A flat row of β-strands is an awkward thing to bind. The site on this target, a ZP domain-containing protein from a Lachnospiraceae bacterium, mixes greasy side chains, charges of both signs and exposed backbone. How can a nanobody satisfy them all?

Target sequence: MGAIRERDNRIDVICQHNRDRTIMPIKIRLTDEYGELQTYMILAYKDLSGQKDYTLPNGILVRGHIRTFECRISVFGTERLIRIAYNADDNIWRIVGV

Starting nanobody: QVQLVESGGGLVQAGGSLKVSCAASGRIGSINIMAWFRQAPGKEREFVSGITRDGGTLYADSVKGRFTISRDNTKNTVSLQMDSLKPEDTAVYYCAASTYYLYVRFDEKMFDYWGQGTQVTVSS

In silico complex, binder last:
């Protein structure tokens, strides 16, 4: 059950990696409520990664390789707020909240 | 929290100039954009000008060529130099700050912090 959930929240992200090591998420692609892959433009984002190390509910300490972003996206003209995370160890992006 | 305090508003004759300033204090390290909005009586608040952390500037079409936004990072101050003022520029001018990086438009709902506003009145 946990492995299936992890795969269900994986997303595709077009992003820019800057030379100062910051990351700019530009577009996301995820599965909509009808099972179709949809691409959404990011209208604005906020980098939450500078908050600090944090502990997951299962007690695991997460250090500095997770970059978390709060994004405003356009879904058929309606603005929606999502949170996405990038893991630099495996280069995987995940949706981690709506 | 971030606090924004505007200053420099006042009364000026058409064709004149005025400078408004905004001092930012508090947890300003997360601010990516500072901007000016204005609201005339009976109208909705509208974007005037913005400046990014990297020094990029943006202006509403109605003020291009007349207004200049600048930033003093040592004083955490953003200023708007307003030249060739017109009666249509009469409004309360608000300083705003955002922790978001904005790709598209400077909508007011994208701004986290707001000043109290300063009145600018341009007489004909």
């Amino acid at each position: 059950m946990g492995a299936i959930r992890e795969r269900d929240n994986r997303i595709d992200v077009i992003c820019q990696h800057n030379r100062d090591r910051t990351i700019m998420p530009i577009k996301i692609r995820l599965t909509d409520e009808y099972g179709e892959l949809q691409t959404y433009m990011i209208l604005a984002y906020k980098d939450l990664s500078g908050q600090k190390d944090y502990t997951l509910p299962n007690g695991i300490l997460v250090r500095g390789h997770i970059r978390t972003f709060e994004c405003r996206i356009s879904v058929f003209g309606t603005e929606r707020l999502i949170r996405i995370a990038y893991n630099a160890d495996d280069n995987i992006w995940r949706i981690v909240g709506v | 929290q971030v606090q924004l305090v505007e200053s420099g508003g006042g009364l000026v004759q058409a064709g004149g100039s005025l400078k408004v300033s905004c001092a930012a204090s508090g947890r300003i390290g997360s601010i990516n954009i500072m901007a000016w909005f204005r609201q005339a009586p009976g109208k909705e608040r509208e974007f005037v000008s913005g400046i990014t952390r990297d020094g990029g500037t943006l202006y509403a079409d109605s003020v291009k060529g007349r207004f200049t936004i600048s930033r003093d990072n040592t004083k955490n101050t953003v200023s708007l130099q307003m030249d060739s003022l017109k009666p249509e520029d009469t409004a309360v001018y608000y300083c705003a700050a955002s922790t978001y990086y904005l790709y598209v438009r400077f909508d007011e709902k994208m701004f986290d912090y707001w000043g109290q506003g300063t009145q600018v009145t341009v007489s004909s």

Every structure and binding outcome here is computed, and none is measured. Numbering runs sequentially along each chain, with no antibody scheme. The nanobody meets the target through its CDR3 loop, and each round edits the baseline, the best design so far.

## Round 1

Y103 of the binder lies against target M24, P25, I26, I42, L43 and Y45, while V104 touches L43. What follows from Y to D at position 103 and V to I at position 104? Predicted binding is far weaker, with no reliable pose. A charge probably suits this greasy patch poorly, though the edits are not separated.

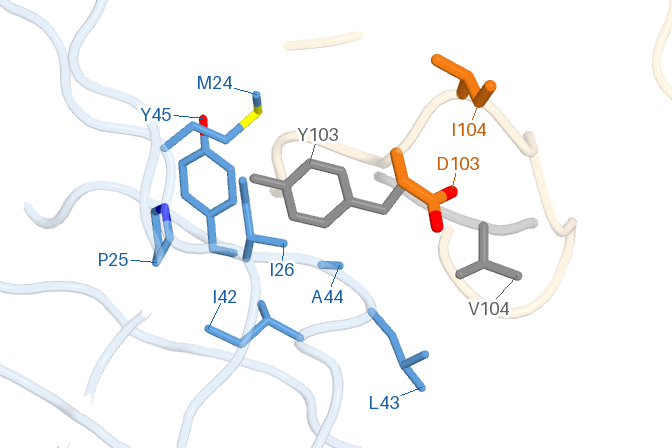
The edits at 103 and 104 near target I42, L43 and Y45, with old side chains gray, new ones orange and target residues blue. Here and below, any dashes link polar atoms that lie close in one sampled model; a bond that most other predictions lack is treated as absent in the text.

## Round 2

Binder T99 hydrogen-bonds to target K46, Y100 covers A44 through K46 and R72, Y101 grips Y45, and M110 touches R72. What about T to E at position 99, Y to Q at 100, Y to L at 101 and M to Q at 110? The variant comes out far behind in the prediction. Its placement is uncertain, perhaps because two contacting rings vanish together.

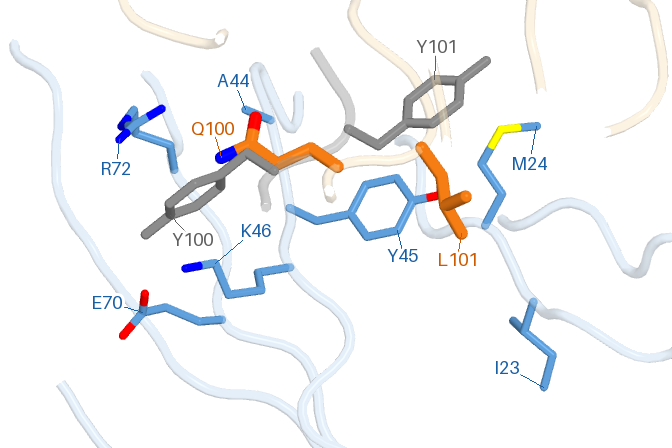
The edits at 100 and 101 near target Y45, K46 and R72.

## Round 3

The binder's Y103 also hydrogen-bonds to the backbone of target P25. How do T to I at position 99, Y to Q at 100, Y to S at 101 and Y to F at 103 fare? Predicted binding is much weaker, and no trustworthy pose emerges. Lost side-chain hydrogen bonds and lost ring surface could both contribute.

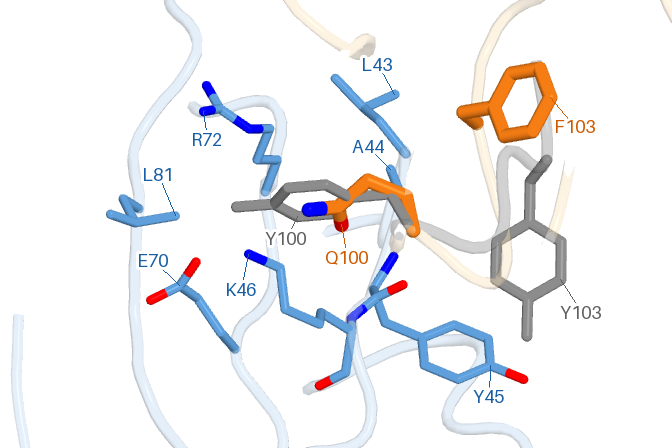
The edits at 100 and 103, overlaid on the baseline pose near target L43, Y45 and R72.

## Round 4

Binder residues 101 and 103 pair backbones with target Y45 and L43. What happens with Y to H at position 100, Y to M at 101 and Y to P at 103? This design falls behind in the prediction, without a dependable pose. Proline lacks an amide hydrogen, so it may disrupt that pairing.

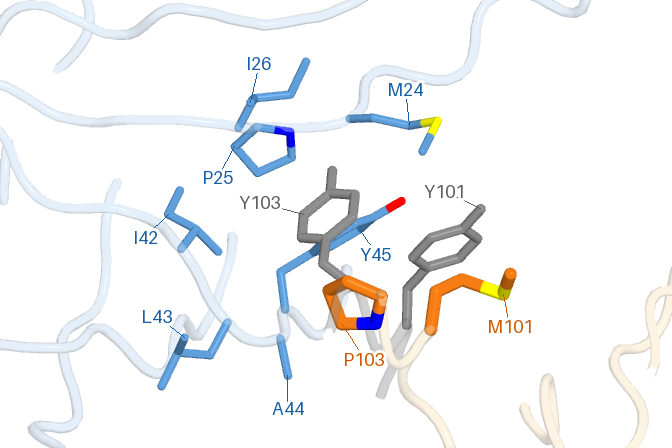
The edits at 101 and 103, overlaid on the baseline pose near target L43 and Y45.

## Round 5

The binder's three contacting tyrosines span the site from target M24 to R72. What of T to V at position 99, Y to G at 100, Y to D at 101 and Y to T at 103? Predicted binding is far weaker. No pose is convincing, plausibly because little packing surface remains.

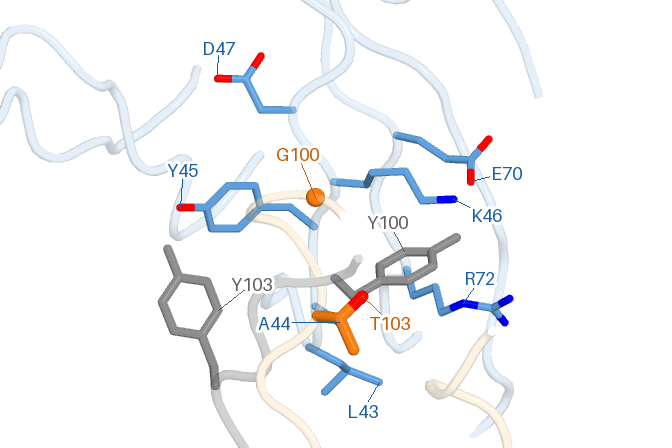
The edits at 100 and 103, overlaid on the baseline pose near target Y45, K46 and R72.

## Round 6

Besides packing, binder Y100 hydrogen-bonds to target E70 and R72. What does Y to E at position 100 do alone? It comes out behind in the prediction, with no settled pose. Despite the positive charges nearby, this spot seems to need a broad ring, and target E70 may repel an acid.

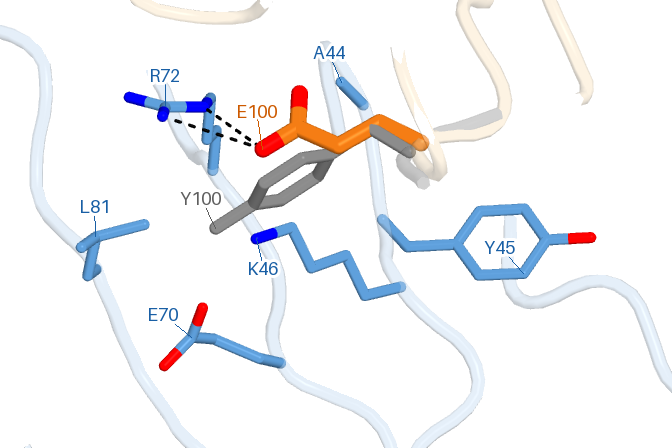
Y to E at position 100 near target K46, E70 and R72.

## Round 7

Binder T99 hydrogen-bonds to target K46, and K109 forms a salt bridge with target E79. Where do T to E at position 99 and K to S at 109 lead? Predicted binding is stronger, and both edits enter the baseline. E99 rests against K46, while S109 makes a backbone hydrogen bond to R72. A less positive loop may suit those basic target residues, though neither edit is tested alone.

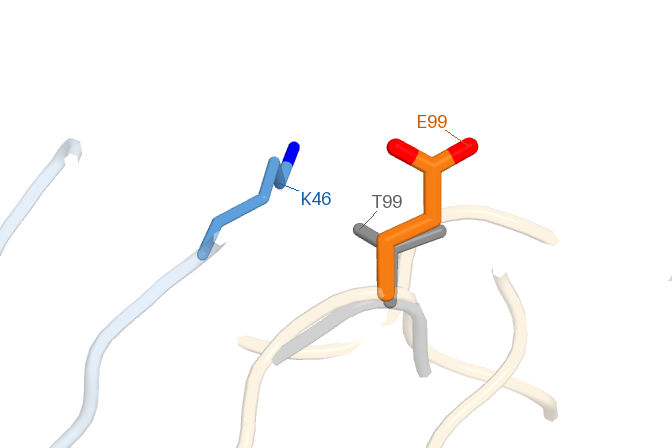
T to E at position 99 beside target K46.

## Round 8

Binder Y100 now hydrogen-bonds to target E70, Y103 fills the greasy patch, and D112 forms a salt bridge with K46. What about Y to W at position 100, Y to L at 103 and D to E at 112? The trio comes out ahead in the prediction and is carried forward.

W100 packs against target A44, Y45, K46 and R72, and now E70 and L81 too. L103 touches less but keeps the backbone pairing with L43, and E112 only grazes K46. The larger ring may outweigh the lost polar contacts, although the credit cannot be divided.

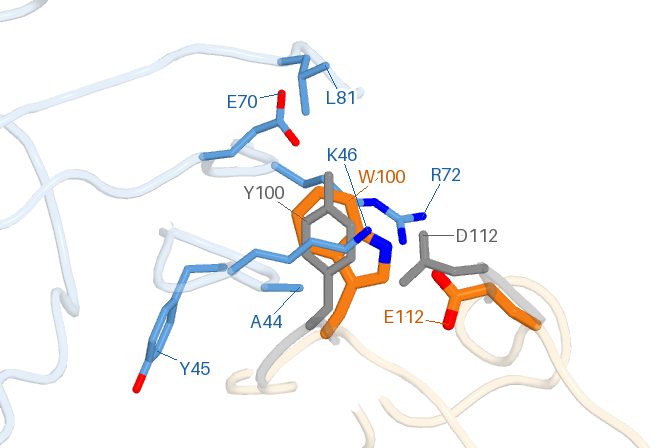
The edits at 100 and 112 near target K46, R72 and L81.

## Round 9

Binder Y101 leans on target Y45 and pairs with its backbone. What does Y to R at position 101 bring? Predicted binding is stronger, so R101 joins the baseline. It keeps both interactions, while binder L103 shifts from target I26 to M24. Arginine's flat, charged tip can suit an aromatic neighbor, but the contacts do not clearly explain the gain.

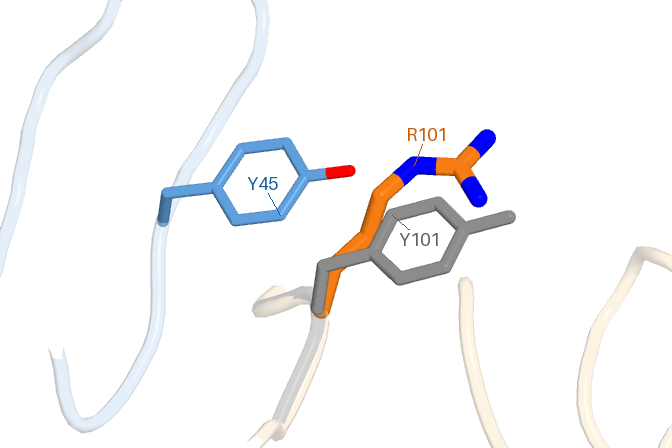
Y to R at position 101 beside target Y45.

## Round 10

Binder L103 touches target M24, I42 and Y45, and E112 skims K46. What if both revert, L to Y at position 103 and E to D at 112? The result lands far behind in the prediction. Y103 regains packing with P25 and L43 and its hydrogen bond to P25, while D112 holds no lasting contact. The contacts leave this loss unexplained: touching more of the target is no guarantee.

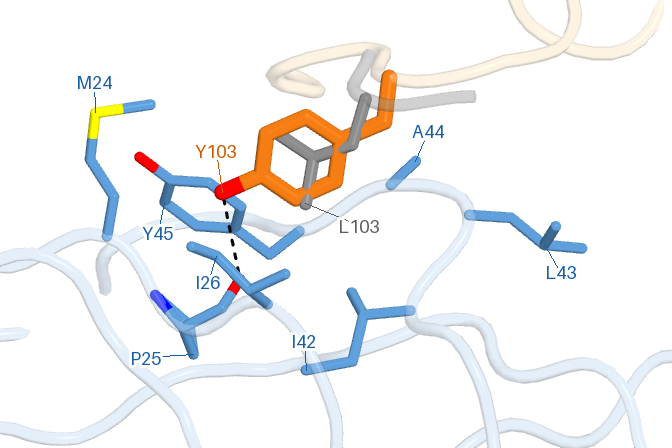
L to Y at position 103 near target M24, P25 and I42.

## Round 11

Binder W100 reaches from target A44 to L81, L102 brushes L43 and A44, and S109 brushes R72. How do W to F at position 100, L to V at 102 and S to G at 109 compare? Predicted binding is weaker. F100 keeps the same neighbors and binder V104 and R105 gain contacts with L43, but E99 loses its salt bridge to K46. The smaller ring may cover the surface less fully.

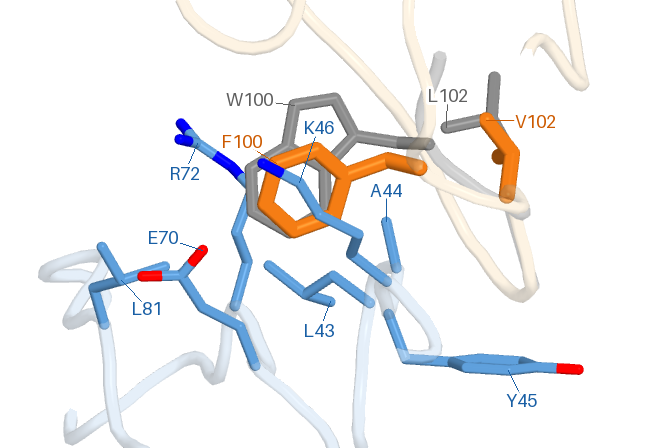
The edits at 100 and 102 near target L43, A44 and R72.

## Round 12

Binder L102 makes only glancing contact with target L43 and A44. What comes of L to W at position 102? This single edit comes out far behind in the prediction. W102 packs against A44, but binder R105 loses a salt bridge to target E79. The added bulk may push the loop out of its preferred shape.

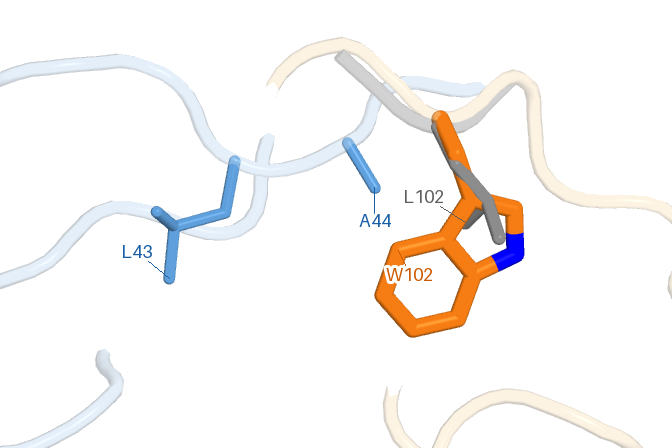
L to W at position 102 beside target L43 and A44.

## Round 13

Binder E99 and R105 form salt bridges with target K46 and E79, while F106 has no lasting contact. What about E to T at position 99, R to P at 105 and F to P at 106? Predicted binding is about level, and the baseline stands. T99 hydrogen-bonds to K46, and neither proline holds onto the target. The salt bridges may matter little, or a stiffer loop may offset their loss.

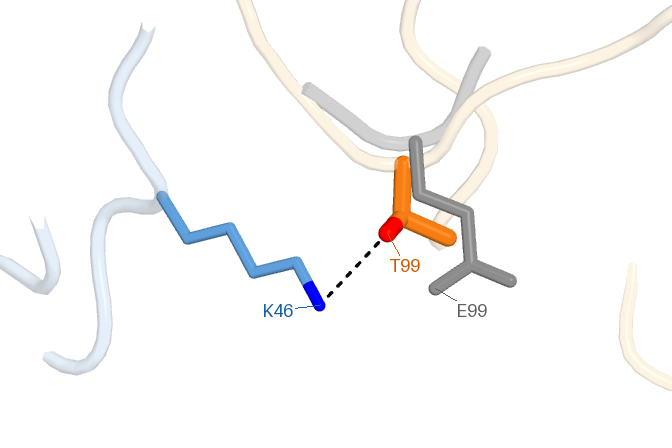
E to T at position 99 beside target K46.

## Round 14

Binder G29, in CDR1, has no steady partner, whereas W100 has many. What do G to S at position 29 and W to F at 100 yield? The pair falls behind in the prediction. S29 stays clear of the target, F100 keeps its neighbors, and binder V104 and R105 again gain contacts with L43, while R105 loses target E79. With round 11, this suggests that ring size matters at 100.

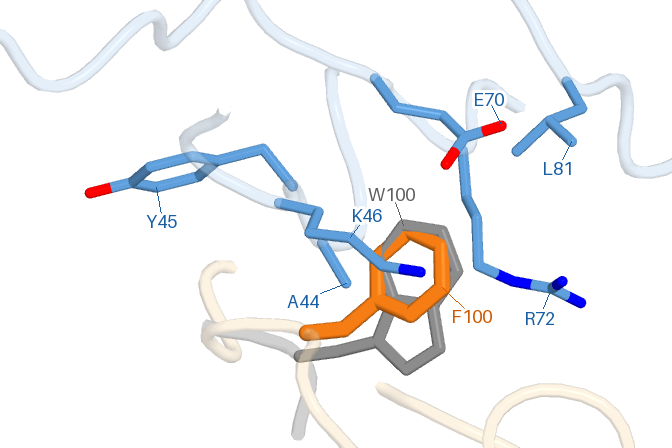
W to F at position 100 near target K46, R72 and L81.

## Round 15

The baseline retains its salt bridges from E99 and R105, and S109 grazes target R72. How about E to L at position 99, R to M at 105 and S to T at 109? Predicted binding is much weaker. L99 scarcely reaches K46, M105 loses E79, and T109 still grazes R72, though binder M110 gains A44. Since round 13 tolerates losing both bridges, leaving K46 without a polar partner at 99 is a plausible cause.

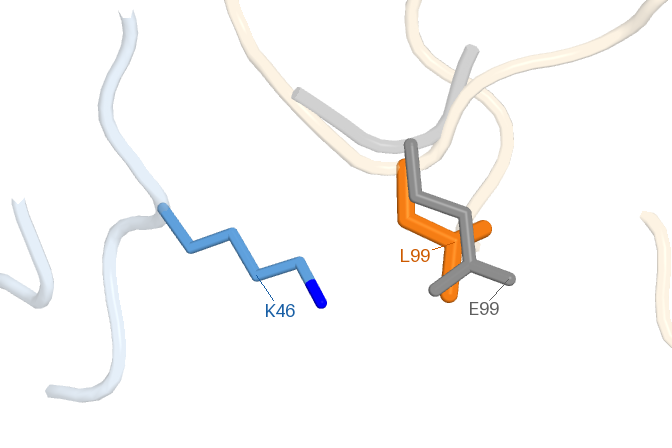
E to L at position 99 beside target K46.

## Round 16

Binder residues 99 to 101 hold target Y45 and K46, and V104 touches M41 and L43. What happens with E to Y at position 99, W to K at 100, R to M at 101 and V to I at 104? The design comes out far behind in the prediction, with no credible pose. One suspect is K100, which trades the ring for a positive charge beside target K46 and R72.

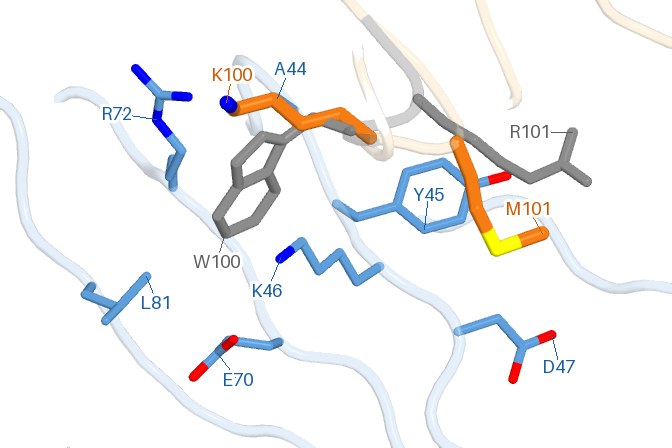
The edits at 100 and 101, overlaid on the baseline pose near target Y45, K46 and R72.

## Round 17

Binder E99 and R105 pair with target K46 and E79, M110 rests on R72, and F111 has no steady contact. What about E to T at position 99, R to P at 105, M to L at 110 and F to Y at 111? Predicted binding is stronger, and all four are kept.

T99 hydrogen-bonds to K46, L110 packs against target L43, and V104 gains a backbone bond to L43. P105 and Y111 make no lasting contact. Round 13 shares the first two edits, so the difference may lie in L110's greasy contact, in Y111, or in keeping F106.

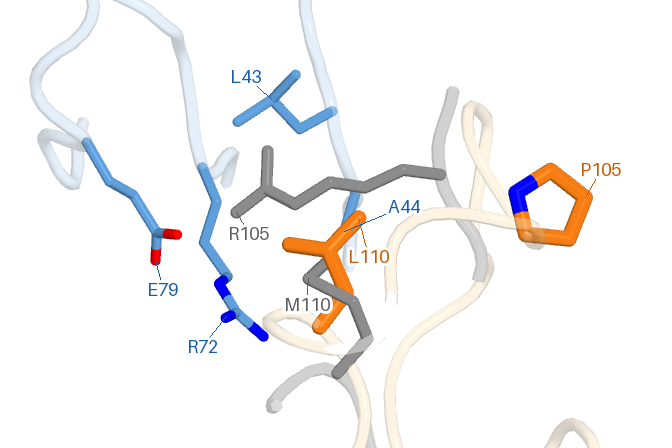
The edits at 105 and 110 near target L43, R72 and E79.

## What the target asks for

The round 17 design is the best overall, far ahead of the start in the prediction and with a confidently modelled interface.

Final nanobody: QVQLVESGGGLVQAGGSLKVSCAASGRIGSINIMAWFRQAPGKEREFVSGITRDGGTLYADSVKGRFTISRDNTKNTVSLQMDSLKPEDTAVYYCAASTWRLLVPFDESLYEYWGQGTQVTVSS

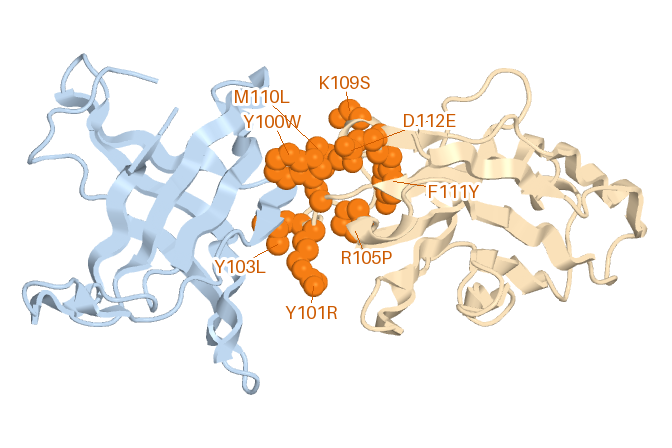
The final complex, with the target pale blue, the binder pale orange and side chains that differ from the start as orange spheres.

The predictions favor a CDR3 that pairs its backbone with target Y45 through position 101, and with L43 through 103 and 104. They favor tryptophan at 100, spread across target A44, Y45, K46, E70, R72 and L81, and arginine at 101 against Y45. Position 99 appears to suit a polar partner for K46, either threonine or glutamate. Modest greasy side chains complete the interface: L103 on target M24 and I42, and V104 and L110 on L43.

A salt bridge to target E79 looks dispensable. The predictions argue against a smaller or charged residue at 100, tryptophan at 102 and, from combined edits only, aspartate or proline at 103.